Fitting a helical minibinder to a pectinesterase inhibitor domain

How can a binder cover a patch of small and oily side chains while accommodating the aspartates, arginine and lysine around it? That is the problem posed by this largely helical site on a pectinesterase inhibitor domain-containing protein from Cucurbitaceae. All structures and effects here come from computer prediction, and none has been confirmed by experiment.

Target sequence: MKFFSAILLVLCLCMAPQRLDAAGAAQEEGLGMIQKMCAQTNYKDLCITSLTSDPNSFPADKMGLALVALRLASSNASDISESIKVMLNETSQNNEPTVQQALFDCLDEYLEASQQLDDSIAAIIAKAYGDVQEWVRVAVTNVRTCESSFPTKPSVLTPRNEEFIKLCDIALSITKIAETN

Starting binder sequence: SDDDEEAEIRAEILNYALSLESEFQLFLRKRQDAKDAEKAGDEEAADKYADEADDIYDKMIDIAEKLIELSKNNEPQRKYFYRILAFFYEEFG

The predicted pose of the binder on its target:
């Protein structure tokens, strides 16, 4: 009994260093979940890079990761819309009139896409997974319409449009995994 | 600016949405723990887990109401938040 008490004290002291390492272990466990989810997407590396850029991803369960993925796509659309506003506000003498009109059309498409992705966040909380799929697909269609507005390919927005569509594909894949479990 | 305020509201909605999901899962776990303790005949543990679940339920309602307020200028989004609040009342109220 007395020696058993000494052993318990030693075990308590050994636990203290493990408590100091708990944040690293929890982040490693969260990274494992992110990697497993992303392996089921069409864009594994982009999925991992994107989700790990948001610290909310590490403690998240599958539904939490779907929420983060939808928000990342919405934020990406919002960031692109701000870039288009800058392009339009600069008096660029190099822009053809048809390119300028395409930028105006793309601004509208991206503002709508950002809103549709925000609506999908609310829909997923309400477990309305069919609505989530619809909102995200409409957002992708808007960006494909933006791409089609340019007279020549690639356009100034083509790389950004491709990135956005990939983020939407990732978000749909993660939502489907979260729905089935 | 108006753009900065919108970005802050959108960030708050995400944070509250993540919190709501986390609390909902914890709530379901505590409800199950109370049921398991009841079946085991441990009335003190069952009462403790039920009280913890009630506290979490109150947090869930508060978060859903906050989401409804944050979305007051976005009708489709606000409609979904009302749906989850109604679900909580109907299923667990």
């Amino acid at each position: 009994m007395k020696f058993f008490s000494a052993i318990l004290l030693v075990l308590c002291l050994c636990m203290a260093p493990q408590r100091l390492d708990a944040a690293g272990a929890a982040q490693e466990e969260g990274l494992g979940m992110i990697q497993k989810m992303c392996a089921q997407t069409n864009y594994k590396d982009l999925c991992i890079t994107s989700l790990t850029s948001d610290p909310n991803s590490f403690p998240a369960d599958k539904m939490g990761l779907a929420l983060v993925a939808l928000r990342l796509a919405s934020s990406n659309a919002s960031d692109i819309s701000e870039s288009i506003k800058v392009m339009l506000n600069e008096t660029s003498q190099n822009n053809e009139p048809t390119v300028q009109q395409a930028l105006f059309d793309c601004l509208d498409e991206y503002l709508e896409a950002s809103q549709q992705l925000d609506d999908s966040i609310a829909a997923i909380i309400a477990k309305a997974y069919g609505d989530v799929q619809e909102w995200v697909r409409v957002a992708v269609t808007n960006v494909r319409t933006c791409e089609s507005s340019f007279p020549t390919k690639p356009s100034v927005l083509t790389p950004r449009n491709e990135e956005f569509i990939k983020l939407c594909d990732i978000a749909l894949s993660i939502t489907k995994i979260a729905e089935t479990n | 600016s108006d753009d900065d305020e919108e970005a802050e509201i959108r960030a708050e909605i995400l944070n509250y949405a993540l919190s709501l999901e986390s609390e909902f899962q914890l709530f379901l776990r505590k409800r199950q723990d109370a049921k398991d303790a009841e079946k085991a005949g441990d009335e003190e543990a069952a009462d403790k887990y039920a009280d913890e679940a009630d506290d979490i339920y109150d947090k869930m309602i508060d978060i859903a109401e906050k989401l409804i307020e944050l979305s007051k200028n976005n009708e489709p989004q606000r409609k979904y938040f009302y749906r989850i609040l109604a679900f909580f009342y109907e299923e667990f109220g």

The 93-residue binder meets the target mainly through helices 1 and 3. Every substitution is in the binder, and each trial is compared with the best design so far.

Problem. What does E21Y, in helix 1, do to the starting design?

Solution. It is predicted to diminish binding. Tyrosine replaces a like-charge encounter with target D61 by a hydrogen bond and reaches target G64 and L67. However, the salt bridge to target K127 disappears, and binder A17 loses target L67 and I125. These losses may outweigh the gains.

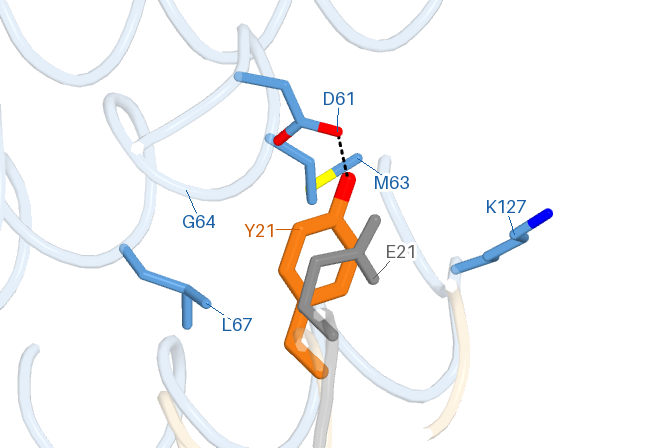
E21Y beside target D61, M63, G64, L67 and K127, with the old side chain gray, the new one orange and target residues blue. These views use one predicted model apiece and draw its polar contacts as dashes; the description keeps to bonds found in a majority of the models.

Problem. How does Q25M+N74W fare?

Solution. The pair is predicted to diminish binding greatly. Binder Q25, in helix 1, only grazes target D61, while N74, in a loop, hydrogen-bonds to target D119. The variant cannot be placed reliably, so its contacts offer no explanation and neither substitution can be singled out.

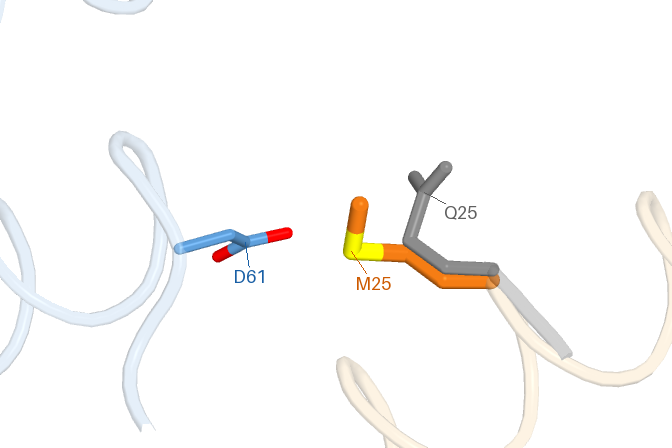
Q25M near target D61, with the variant overlaid on the earlier design's pose.

Problem. What follows from A17I, in helix 1?

Solution. Predicted binding is sharply diminished, and no dependable complex emerges. Alanine rests against target L67 and I125. Isoleucine suits their oily character but may be too bulky for the space.

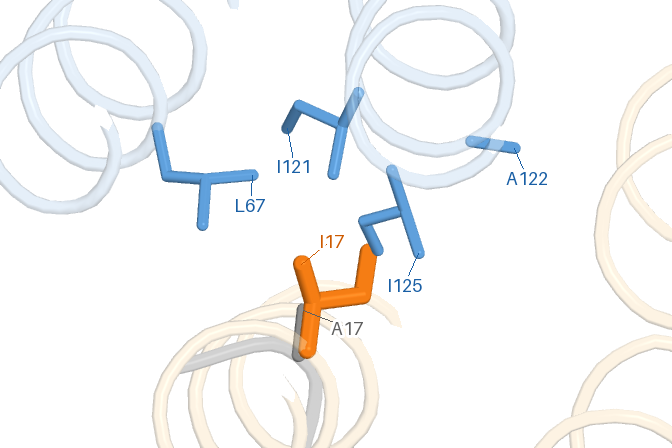
A17I among target L67, I121, A122 and I125, overlaid on the earlier design's pose.

Problem. What is the effect of Y80L, in helix 3?

Solution. It is predicted to diminish binding severely, leaving the binder's placement uncertain. Tyrosine lies across target A122, A123, A126 and A128 and hydrogen-bonds to target D131 and W135. Leucine has neither the flat ring nor the hydroxyl, which plausibly explains the decline.

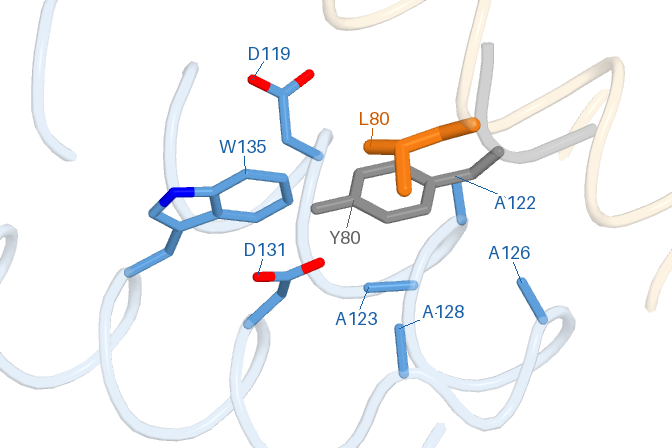
Y80L with target A122, A123, A126, A128, D131 and W135.

Problem. What happens with I84V, also in helix 3?

Solution. This trial is predicted to boost binding greatly. Valine keeps isoleucine's contact with target I125 and adds A126, although binder Q77 loses a hydrogen bond to the backbone of target D118. The shorter side chain may let the helix settle more snugly. I84V is carried forward.

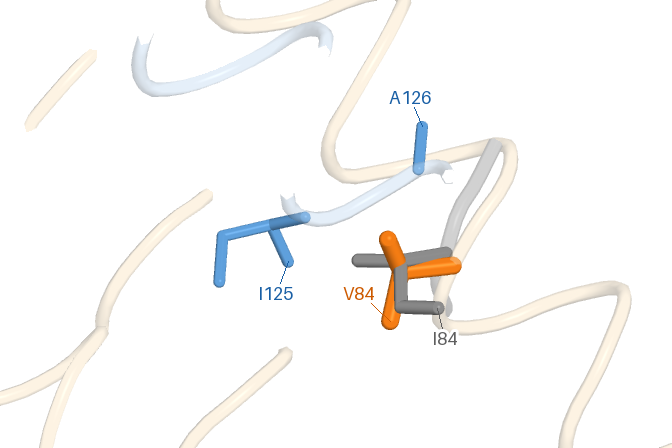
I84V against target I125 and A126.

Problem. With V84 in place, how does I9D+Y80L compare?

Solution. Together they are predicted to diminish binding heavily. Position 9, in helix 1, has no consistent target contact before or after. L80 touches target A122, A123, A126 and W135 but loses A128, D131 and tyrosine's hydrogen bonds. That is a likely cause, though aspartate at position 9 could also unsettle the binder's fold.

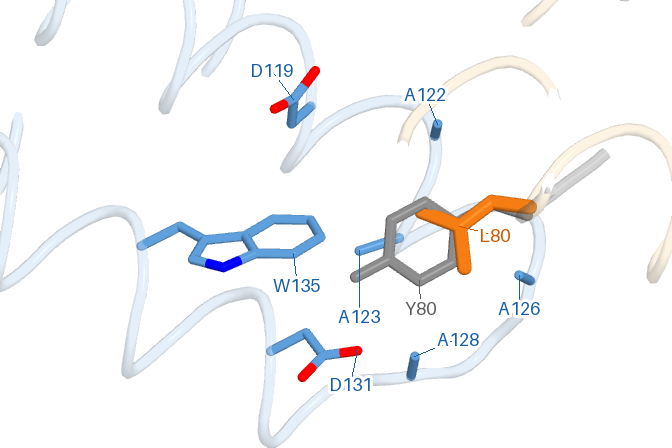
Y80L facing target A122, A123, A126, A128, D131 and W135.

Problem. What does E21Y do in the design carrying V84?

Solution. Again it is predicted to diminish binding. Tyrosine hydrogen-bonds to target D61 and the backbone of G64, and extends to L67, but gives up the salt bridge to target K127. That charge pair may be worth more here than the added contacts.

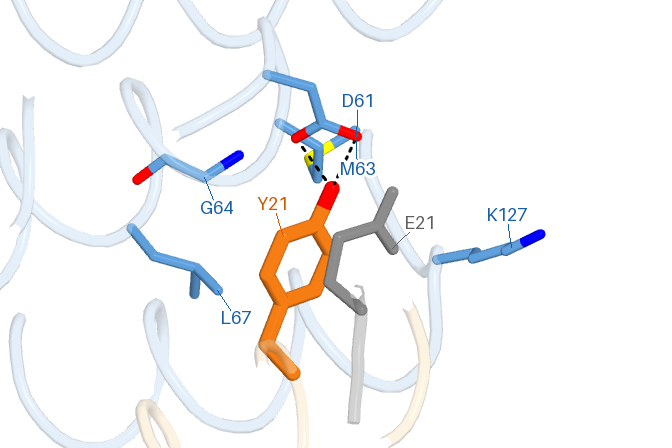
E21Y amid target D61, M63, G64, L67 and K127.

Problem. How does A17V+P76I, spanning helices 1 and 3, perform?

Solution. The combination is predicted to boost binding. V17 retains target L67 and I125 and adds I121, perhaps filling a space too tight for isoleucine. I76 keeps proline's contact with target D119 and adds W135. Both extend nonpolar contact, so the credit cannot be divided. Binder E21 meanwhile loses its salt bridge to target K127. Both substitutions are kept.

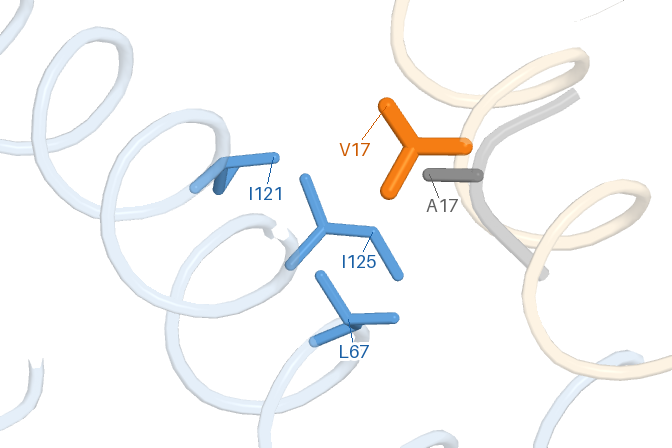
A17V next to target L67, I121 and I125.

Problem. What comes of E21Y+S22L, at adjacent positions in helix 1?

Solution. A boost in binding is predicted. Y21 removes the like-charge pairing with target D61, hydrogen-bonds to its side chain and backbone, and covers target M63, G64 and L67. L22 just brushes target N56, where serine had no lasting contact. Binder V17 and L18 leave target L67, while L18 and the backbone of L14 engage target R71.

With the K127 salt bridge already gone, tyrosine may now cost less than it did earlier, but S22L could also contribute. The pair joins the best design so far.

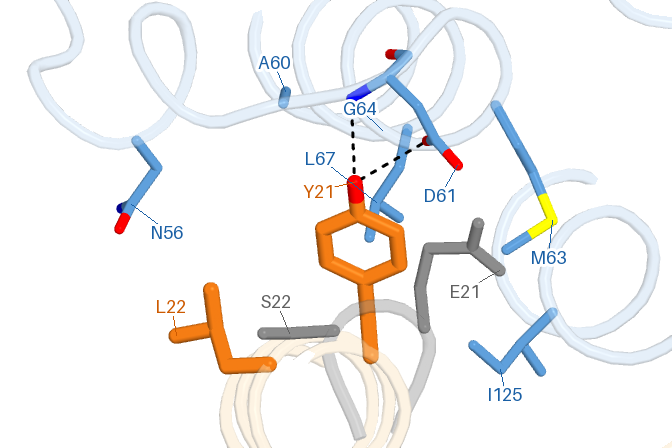
E21Y+S22L with target N56, D61, M63, G64 and L67.

Problem. What does L18A+F81D do across helices 1 and 3?

Solution. It is predicted to diminish binding drastically. Binder L18 lies against target N56 and R71, and F81 against target A122 and I125. The variant adopts a different pose, with A18 skimming target R71 and I121 and D81 meeting target F3 and F4. Shrinking one hydrophobic side chain and charging another probably undermines the original fit, though their shares are unknown.

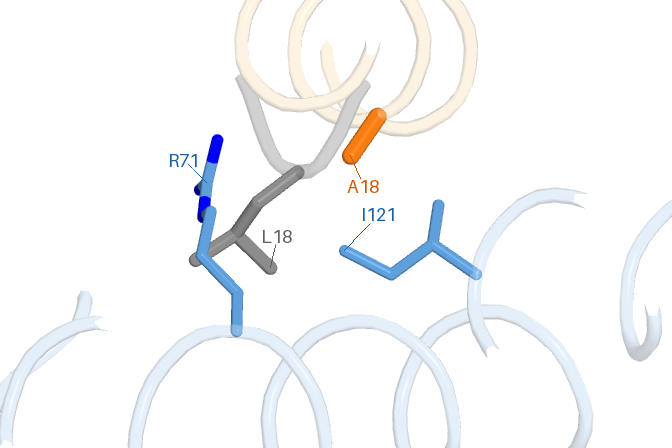
L18A near target R71 and I121, with the old binder overlaid on the new pose.

Problem. How does Y80L alone fare at this stage?

Solution. Predicted binding is greatly diminished. Leucine again misses target A128 and D131 and cannot hydrogen-bond to W135. Elsewhere, binder N15 and N74 gain hydrogen bonds while R10 and L14 lose them. This reshuffling apparently cannot replace tyrosine's contribution.

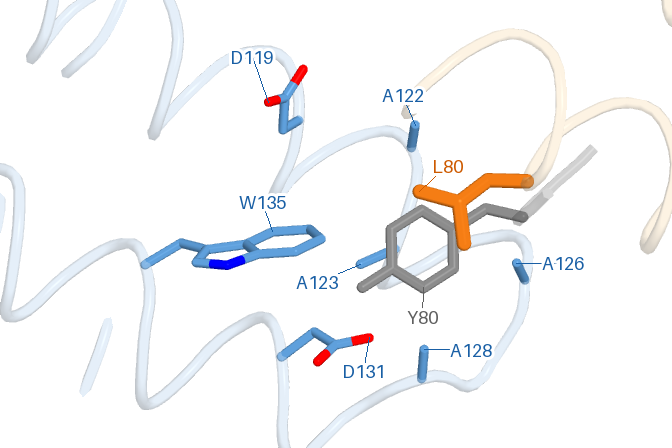
Y80L alongside target A122, A123, A126, A128, D131 and W135.

Problem. What is the result of L14A+Y21L, both in helix 1?

Solution. This trial is predicted to diminish binding. A14 touches target R71 but loses leucine's contacts with target D118 and I121 and the backbone hydrogen bond to R71. L21 keeps target M63 and G64 and gains I125, but loses L67 and the hydrogen bonds to D61. Either set of losses could be responsible.

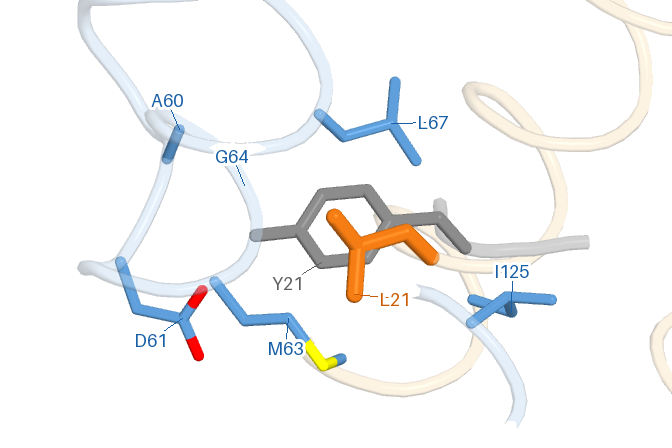
Y21L among target D61, M63, G64, L67 and I125.

Problem. How does Y21E+Y80L compare?

Solution. Binding is predicted to diminish. E21 puts negative charge back beside target D61 without recovering the K127 salt bridge, and L80 lacks the hydrogen bonds to target D131 and W135. The decline is milder than with Y80L alone, for reasons the contacts leave unclear, so this trial does not establish tyrosine's own value at position 21.

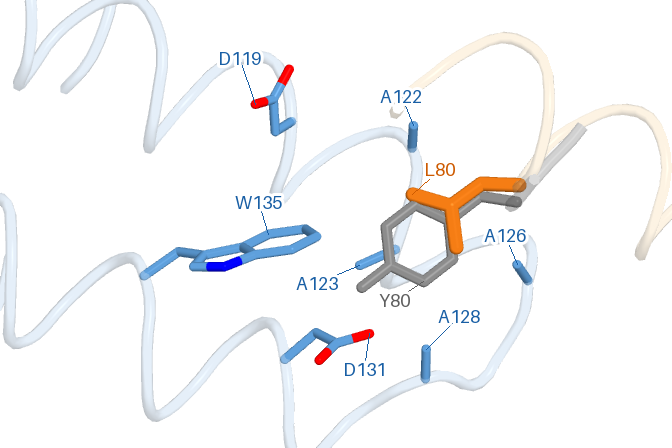
Y80L set against target A122, A123, A126, A128, D131 and W135.

Problem. What does S19E, in helix 1, do?

Solution. It leaves predicted binding essentially unchanged. Neither serine nor glutamate stays in contact with the target, which probably explains why the charge is tolerated. The substitution is not kept.

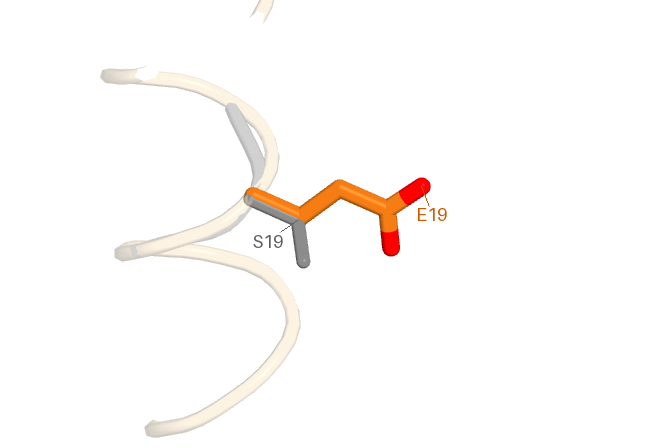
S19E, with no target residue close enough to be drawn.

Problem. What is the effect of L14Y+Y80W?

Solution. These larger side chains are predicted to diminish binding greatly. Y14 touches target R71 and I121 but loses D118 and the backbone hydrogen bond to R71. W80 covers the same target residues as tyrosine without hydrogen-bonding to D131 or W135, and binder F81 loses target I125. Crowding and lost hydrogen bonds may both matter, but neither substitution is isolated.

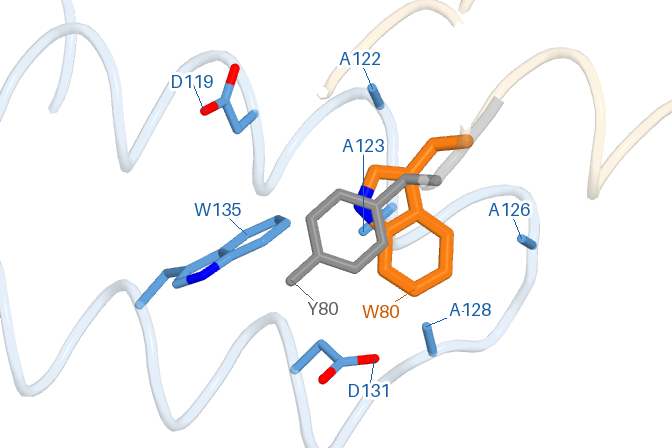
Y80W with target A122, A123, A126, A128, D131 and W135.

The best design overall carries A17V+E21Y+S22L+P76I+I84V. It has a confidently modelled interface and is predicted to bind far better than the starting design.

Final binder sequence: SDDDEEAEIRAEILNYVLSLYLEFQLFLRKRQDAKDAEKAGDEEAADKYADEADDIYDKMIDIAEKLIELSKNNEIQRKYFYRVLAFFYEEFG

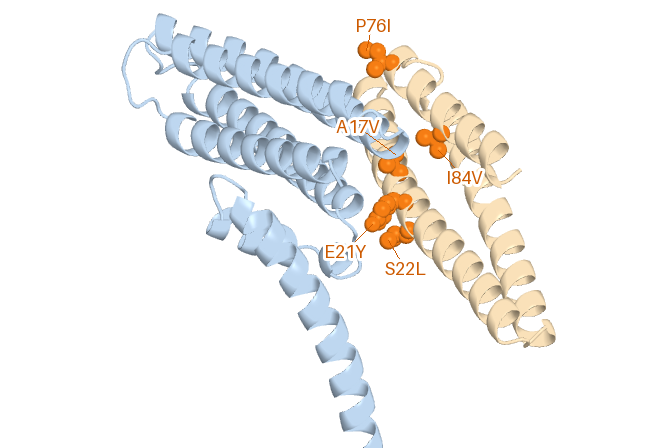
The whole final complex, with the target pale blue, the binder pale orange and side chains that differ from the start as orange spheres.

For this target, the predictions most clearly favor two choices in binder helix 3: tyrosine at 80, spanning the target's alanines and hydrogen-bonding to D131 and W135, and compact valine at 84, against target I125 and A126. Evidence from paired substitutions supports valine at 17 near target I121 and I125, isoleucine at 76 near target W135, and keeping hydrophobic L14, L18 and F81. Tyrosine at 21, facing target D61, is favored only alongside V17, L22 and I76. Binder R10 supplies a salt bridge to target D118, though no trial varies it.

The predictions argue against leucine at 80, isoleucine at 17, and the pairs Q25M+N74W, L18A+F81D, L14A+Y21L and L14Y+Y80W. Overall, they favor closely sized nonpolar side chains over the oily patch, with polar groups placed to meet the aspartates around it.